The target was Carrier domain-containing protein.

Target sequence: MSTLSNAANDPIRDYIVQEFLAGEDAEDLTDDFDLIESTVVNSLGLVRLISWISDTYGIPVDDIPLEPAAYRTLADIRDFVGRAAPAVA

Starting binder sequence: PSRPERRRRRRRIRYRKKLLGATKKALGAAERLYAEAGDAEVERIIASFRRLIERIEATPDPNQQELLDLLALYFEYAMGLGAAAERIAAARQ

Co-folded model of the target and the binder:
Amino acid sequence: MSTLSNAANDPIRDYIVQEFLAGEDAEDLTDDFDLIESTVVNSLGLVRLISWISDTYGIPVDDIPLEPAAYRTLADIRDFVGRAAPAVA
Amino acid sequence: PSRPERRRRRRRIRYRKKLLGATKKALGAAERLYAEAGDAEVERIIASFRRLIERIEATPDPNQQELLDLLALYFEYAMGLGAAAERIAAARQ
């Protein structure tokens, strides 16, 4: 059986749909969709996303990745959250 | 200060150093792009990265809000550089 923390149960995807896509049909929002090139997330949006991730997952801001590529896709964001979130403890 | 507070402060200082390094690396990339293309927007981004480096250097022990402010500027300039690089590459093809 699946051990997935996958897109279907992912508050990150829900947050992006709600805050950046205004509830738009998220069928096109695949795990590899480029959020930055598409301008779904711009620089101001990225700061909002980081703040929300920090609050939601208890990740101190000082543990947040510096590479813009870390935020390019849903897959990228989930990857660093999975590494940084204290749920492992 | 408590052990967790000392740990958080050390982490912030370490992250500030990472940010300074990343900003200097991005500045170098912007300078190389400008040398090749002479793009005016890239020139403005170079100036922005230089000012950011000065501000990071002036903030050796940032609190959380100061670190967020520096990070926001870094991402603004780094994303702008990426977009400029893509625009320049597309124009050359």

All structures and binding outcomes here were predicted by computer, and none was measured.

## Mutant 1: F75K

Lysine replaced F75, which lay on binder helix 3 against target L46, I50, L66, P68 and Y71. Predicted affinity decreased, and the starting binder remained the parent. The mutant could not be placed reliably on the target, probably because a charge was poorly suited to this hydrophobic patch.

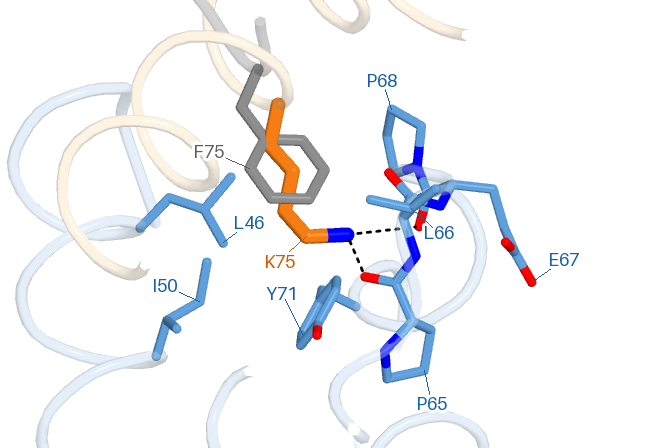
F75K, with the old side chain in gray, the new one in orange and target residues, including L46, I50 and L66, in blue. These views use one predicted model apiece and draw its polar contacts as dashes; only those that persist from model to model count as bonds in the text.

## Mutant 2: A72L

The small A72 on binder helix 3, which touched target V47, became leucine. Predicted affinity was essentially unchanged, so the edit was not kept. Leucine reached target S43 and L44 as well as V47, while binder F75 lost target Y71. The gain and loss may have offset each other.

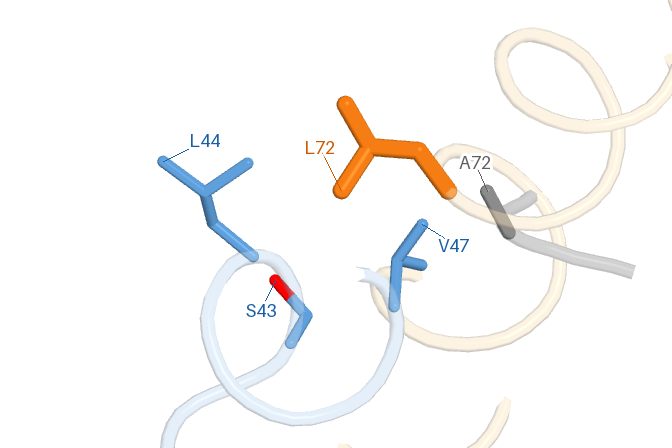
A72L beside target S43, L44 and V47.

## Mutant 3: M79I

Further along binder helix 3, M79 rested against target N42, S43, L46 and P68. Changing it to isoleucine increased predicted affinity, and this mutant became the parent.

I79 touched target I36 and P68. On binder helix 1, K18 gained hydrogen bonds to the backbone of target D62 and I64, plus contact with L66. Binder Y15 lost its hold on target I64, and binder F75 lost target Y71. The compact, branched side chain may have let the binder settle into a more favorable position.

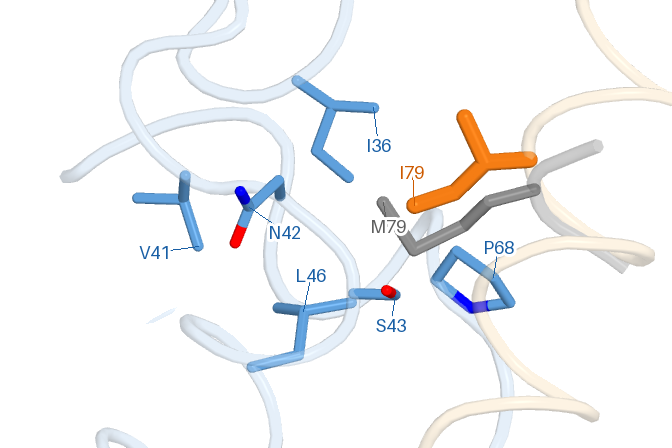
M79I among target I36, N42, S43, L46 and P68.

## Mutant 4: E86K

This edit reversed the charge of E86 on binder helix 3, which formed a salt bridge with target R72. Predicted affinity rose, and E86K joined M79I in the parent. Lysine paired with target E37 instead, suggesting that this acidic residue was the more favorable of the two available partners.

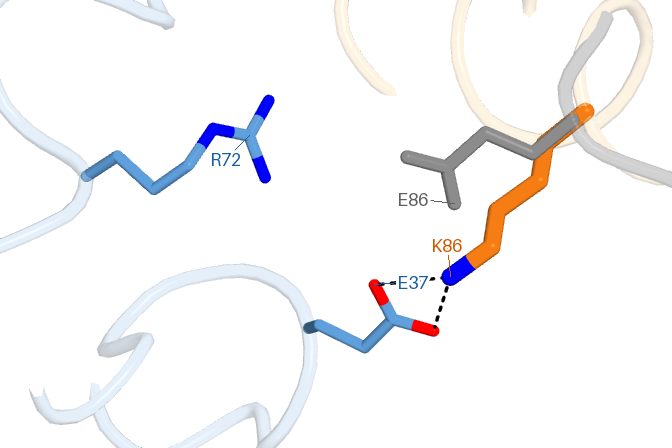
E86K with target E37 and R72.

## Mutant 5: K86N

Binder K86, now paired with target E37, was exchanged for asparagine. A decrease in predicted affinity followed, and lysine stayed. N86 made no lasting contact with the target, presumably because it lacked both the reach and the charge to engage E37.

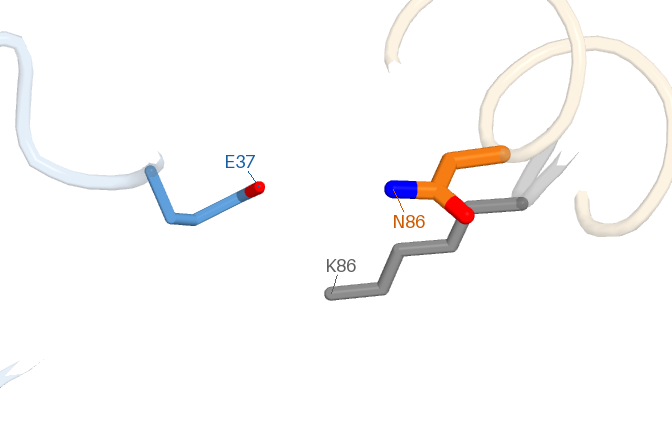
K86N near target E37.

## Mutant 6: F75Y

Tyrosine added a hydroxyl to binder F75, whose ring in this parent met target S43, L46, I50, L66 and P68. The mutant had lower predicted affinity and was set aside. Y75 kept those neighbors and hydrogen-bonded to the backbone of target L66, but binder Y74 lost its own bond to that backbone. Trading one bond for another probably did not repay the cost of burying a polar group.

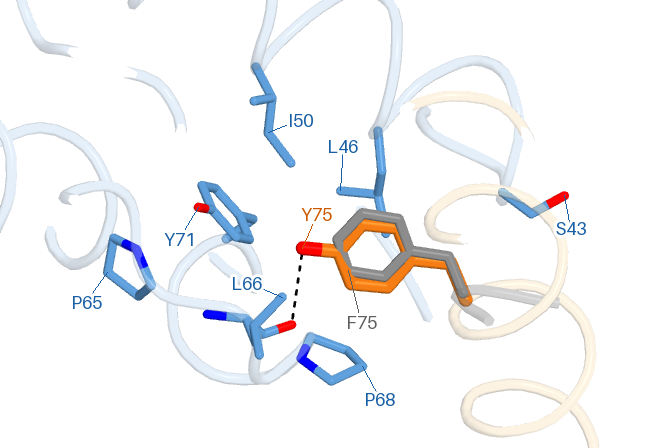
F75Y among target S43, L46, I50, L66 and P68.

## Mutant 7: I79Y

Binder I79, in contact with target I36 and P68, was changed to tyrosine. Predicted affinity fell sharply, so isoleucine was retained. Y79 touched only target I36. Binder K18 and L19 both lost target L66, and K18 lost its backbone bond to target I64, although binder Y15 gained contact there. The ring was likely too bulky, disturbing the fit as far away as helix 1.

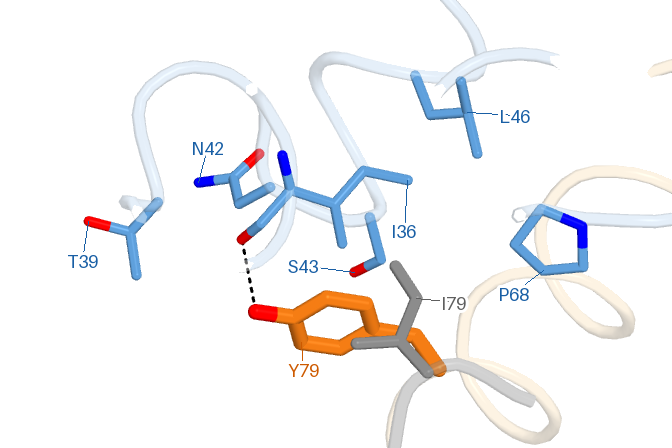
I79Y with target I36, S43, L46 and P68.

## Mutant 8: A72P

Proline took the place of binder A72, which now only grazed target S43, L44 and V47. This lowered predicted affinity, and the parent stood. P72 met target L44 and V47, while binder L68 lost its contact with V47. Lacking a backbone amide hydrogen, proline may have distorted helix 3.

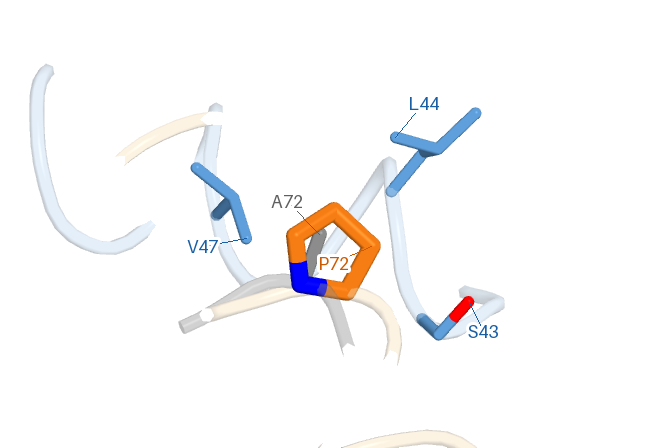
A72P beside target S43, L44 and V47.

## Mutant 9: E76L

E76 on binder helix 3 made only glancing contact with target S43 before it was changed to leucine. Predicted affinity held about level, and the edit was dropped. L76 sat more closely against S43. Among other shifts, binder R11 gained a hydrogen bond to target S54 and binder Y15 lost target L66. These changes apparently brought no net benefit.

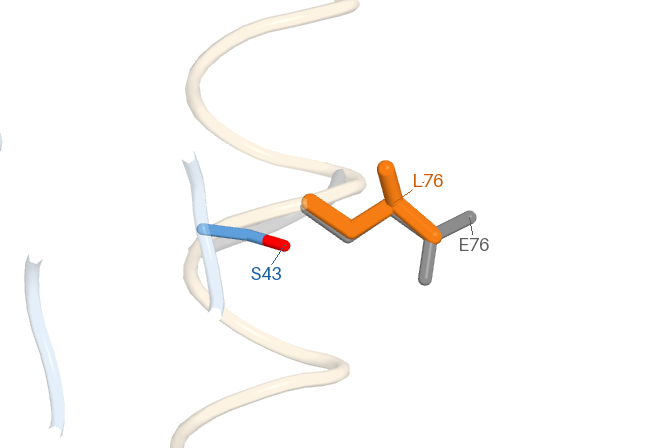
E76L next to target S43.

## Mutant 10: Y74D

Aspartate replaced Y74 on binder helix 3, which both leaned on target loop residue L66 and hydrogen-bonded to its backbone. The decrease in predicted affinity was large, and tyrosine stayed. D74 scarcely reached L66, and binder K18 lost its contact with that residue and its bond to target I64. A short, charged side chain probably could supply neither the ring's nonpolar surface nor the hydroxyl's hydrogen bond.

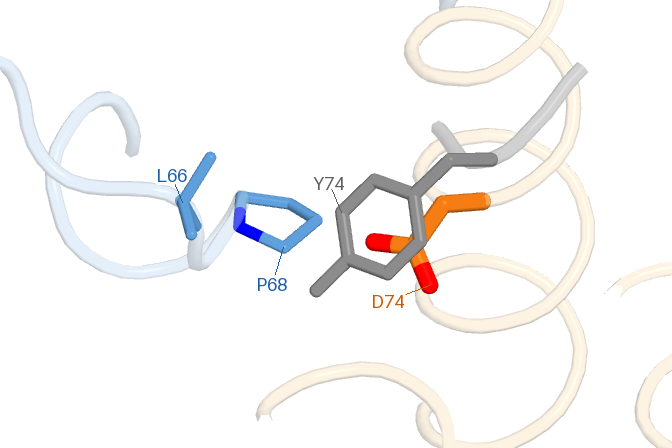
Y74D with target L66 and P68.

## Mutant 11: F75N

Binder F75, nestled among target S43, L46, I50, L66 and P68, became asparagine. Predicted affinity dropped steeply, leaving the parent in place. No dependable bound arrangement emerged. Together with lysine and tyrosine, this result suggested that the patch favored a large, wholly nonpolar side chain.

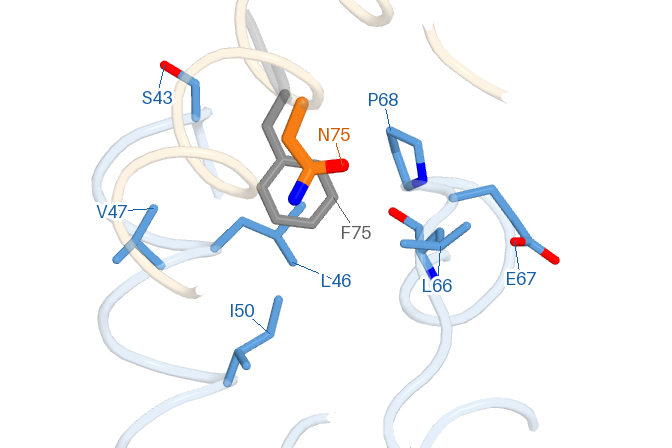
F75N among target S43, L46, I50, L66 and P68.

## Mutant 12: A78S

Serine was substituted for A78 on binder helix 3, which lay against target P68. There was little change in predicted affinity, and alanine was kept. S78 only brushed P68, and binder K18 lost its bond to target I64 and its contact with L66. Serine may have been small enough to be tolerated, but the contacts did not explain why these losses cost so little.

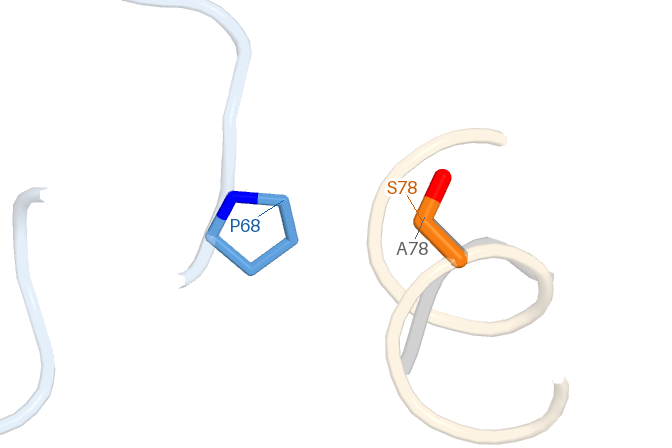
A78S next to target P68.

## Mutant 13: A72L

Leucine again replaced binder A72, this time in the parent carrying M79I and E86K, where alanine skimmed target S43, L44 and V47. Predicted affinity decreased, and the edit was discarded. Leucine pressed against those same residues and binder I79 gained target S43 and L46, while binder R11 lost target P60. An edit that had been neutral earlier may have crowded the rearranged interface, though the contacts gave no clear cause.

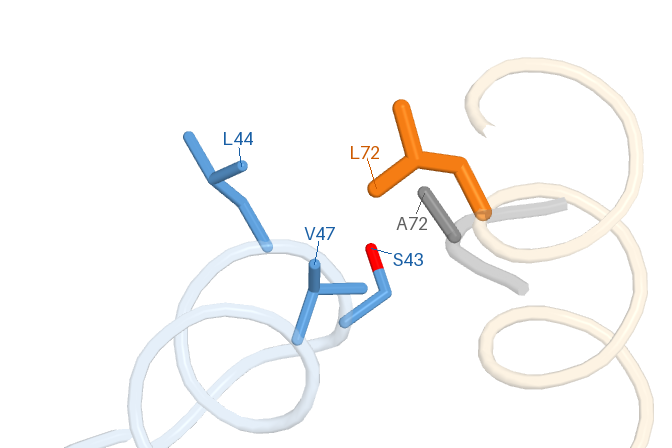
A72L with target S43, L44 and V47.

## Mutant 14: L68D

L68 on binder helix 3, which touched target V47 in this parent, was changed to aspartate. Predicted affinity increased greatly, making this mutant the new parent.

D68 still touched V47. On binder helix 1, R11, R14 and K18 all gained contact with target V61, while R11 lost target P60 and binder Y15 lost target L66. Placing a carboxylate beside valine did not itself explain the gain. The shorter side chain may have let helix 1 settle against V61, or its charge may have stabilized that arginine-rich helix.

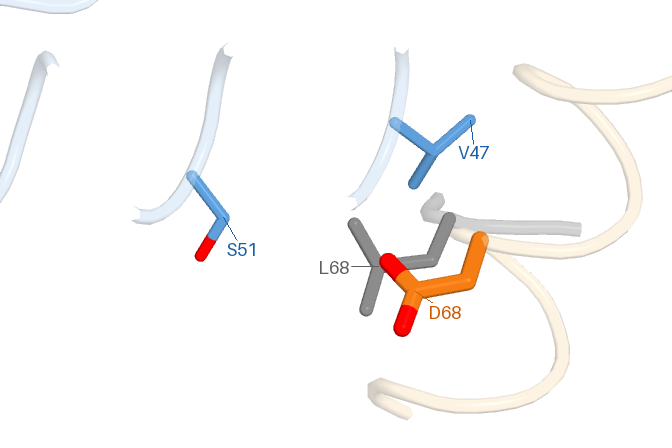
L68D near target V47 and S51.

## Mutant 15: K86R

Arginine replaced binder K86, the salt-bridge partner of target E37. Predicted affinity stayed much the same, and the parent kept lysine. R86 preserved the bridge but lay near the like charge of target R72. Either long, positive side chain seemed adequate here.

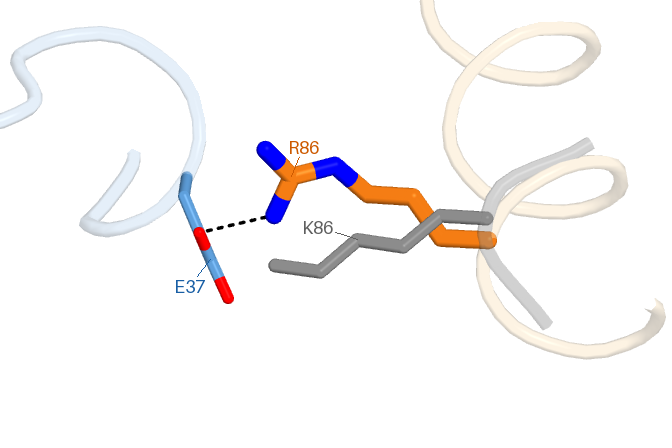
K86R beside target E37.

## Mutant 16: K18Q

K18 on binder helix 1 lay along target V61, I64 and L66 and hydrogen-bonded to the backbone of D62 and I64. With glutamine in its place, predicted affinity declined, so lysine remained. Q18 bonded to the backbone of target V61 and D62 and touched D62 and L66, but lost I64. Binder Y15 regained target L66. Lysine's length and charge probably suited the backbone carbonyls of this stretch better.

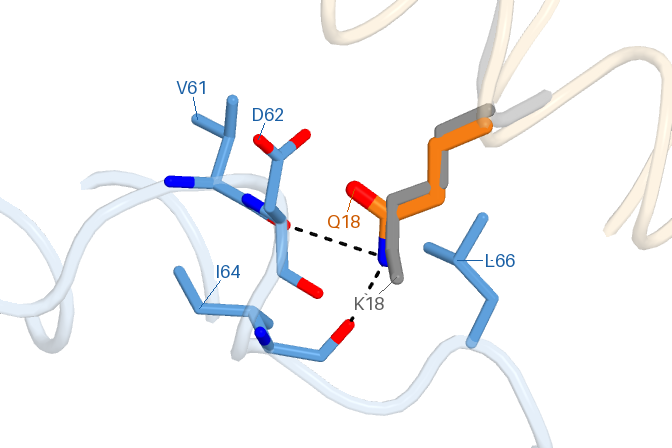
K18Q with target V61, D62, I64 and L66.

## Mutant 17: P4R

P4, near the start of binder helix 1 and without a persistent target contact, became arginine. The edit made no appreciable difference to predicted affinity and was not carried forward. R4 found no steady partner either, most likely because it lay too far from the interface.

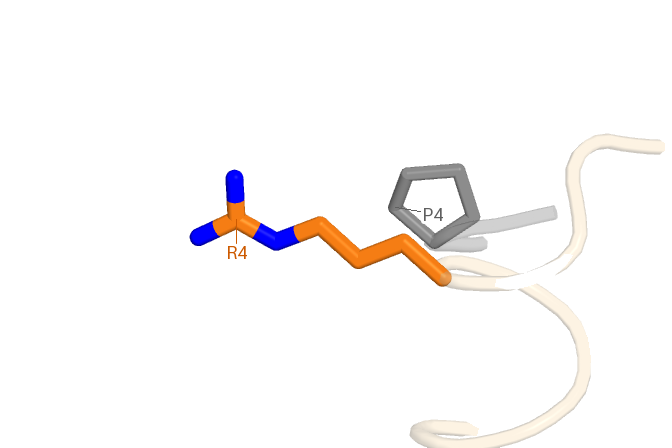
P4R, with no target residue near enough to be shown.

## The final design and what the target favored

Mutant 14, carrying L68D, M79I and E86K, was the best design overall, with much higher predicted affinity than the starting binder.

Final binder sequence: PSRPERRRRRRRIRYRKKLLGATKKALGAAERLYAEAGDAEVERIIASFRRLIERIEATPDPNQQELDDLLALYFEYAIGLGAAAKRIAAARQ

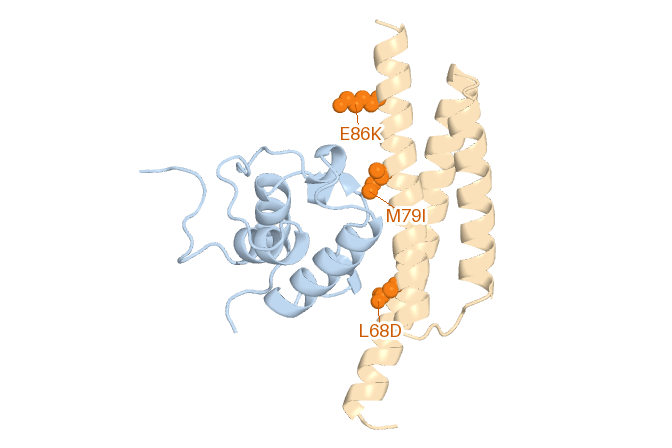
The whole final complex, with the target in pale blue, the binder in pale orange and the side chains changed by L68D, M79I and E86K as orange spheres.

The predictions favored an aromatic center on binder helix 3: phenylalanine at 75 against target L46, I50 and L66, and tyrosine at 74 to cover target L66 and bond to its backbone. Nearby, binder position 79 did best with compact, hydrophobic isoleucine facing target I36 and P68. Long, positive side chains were preferred at binder 18, by the backbone of target D62 and I64, and at binder 86, opposite target E37. Aspartate was strongly favored over leucine at binder 68, for uncertain reasons. The final model also paired binder R11 with target S54 and binder K25 with target E67, though no edit tested those positions.

The predictions argued against polar or charged groups at binder 75, a short acid at 74, a bulky ring at 79, and neutral amides in place of lysine at 18 or 86. Binder position 72 was best left as alanine, and adding hydrophobic contact there or at 76 did not raise predicted affinity.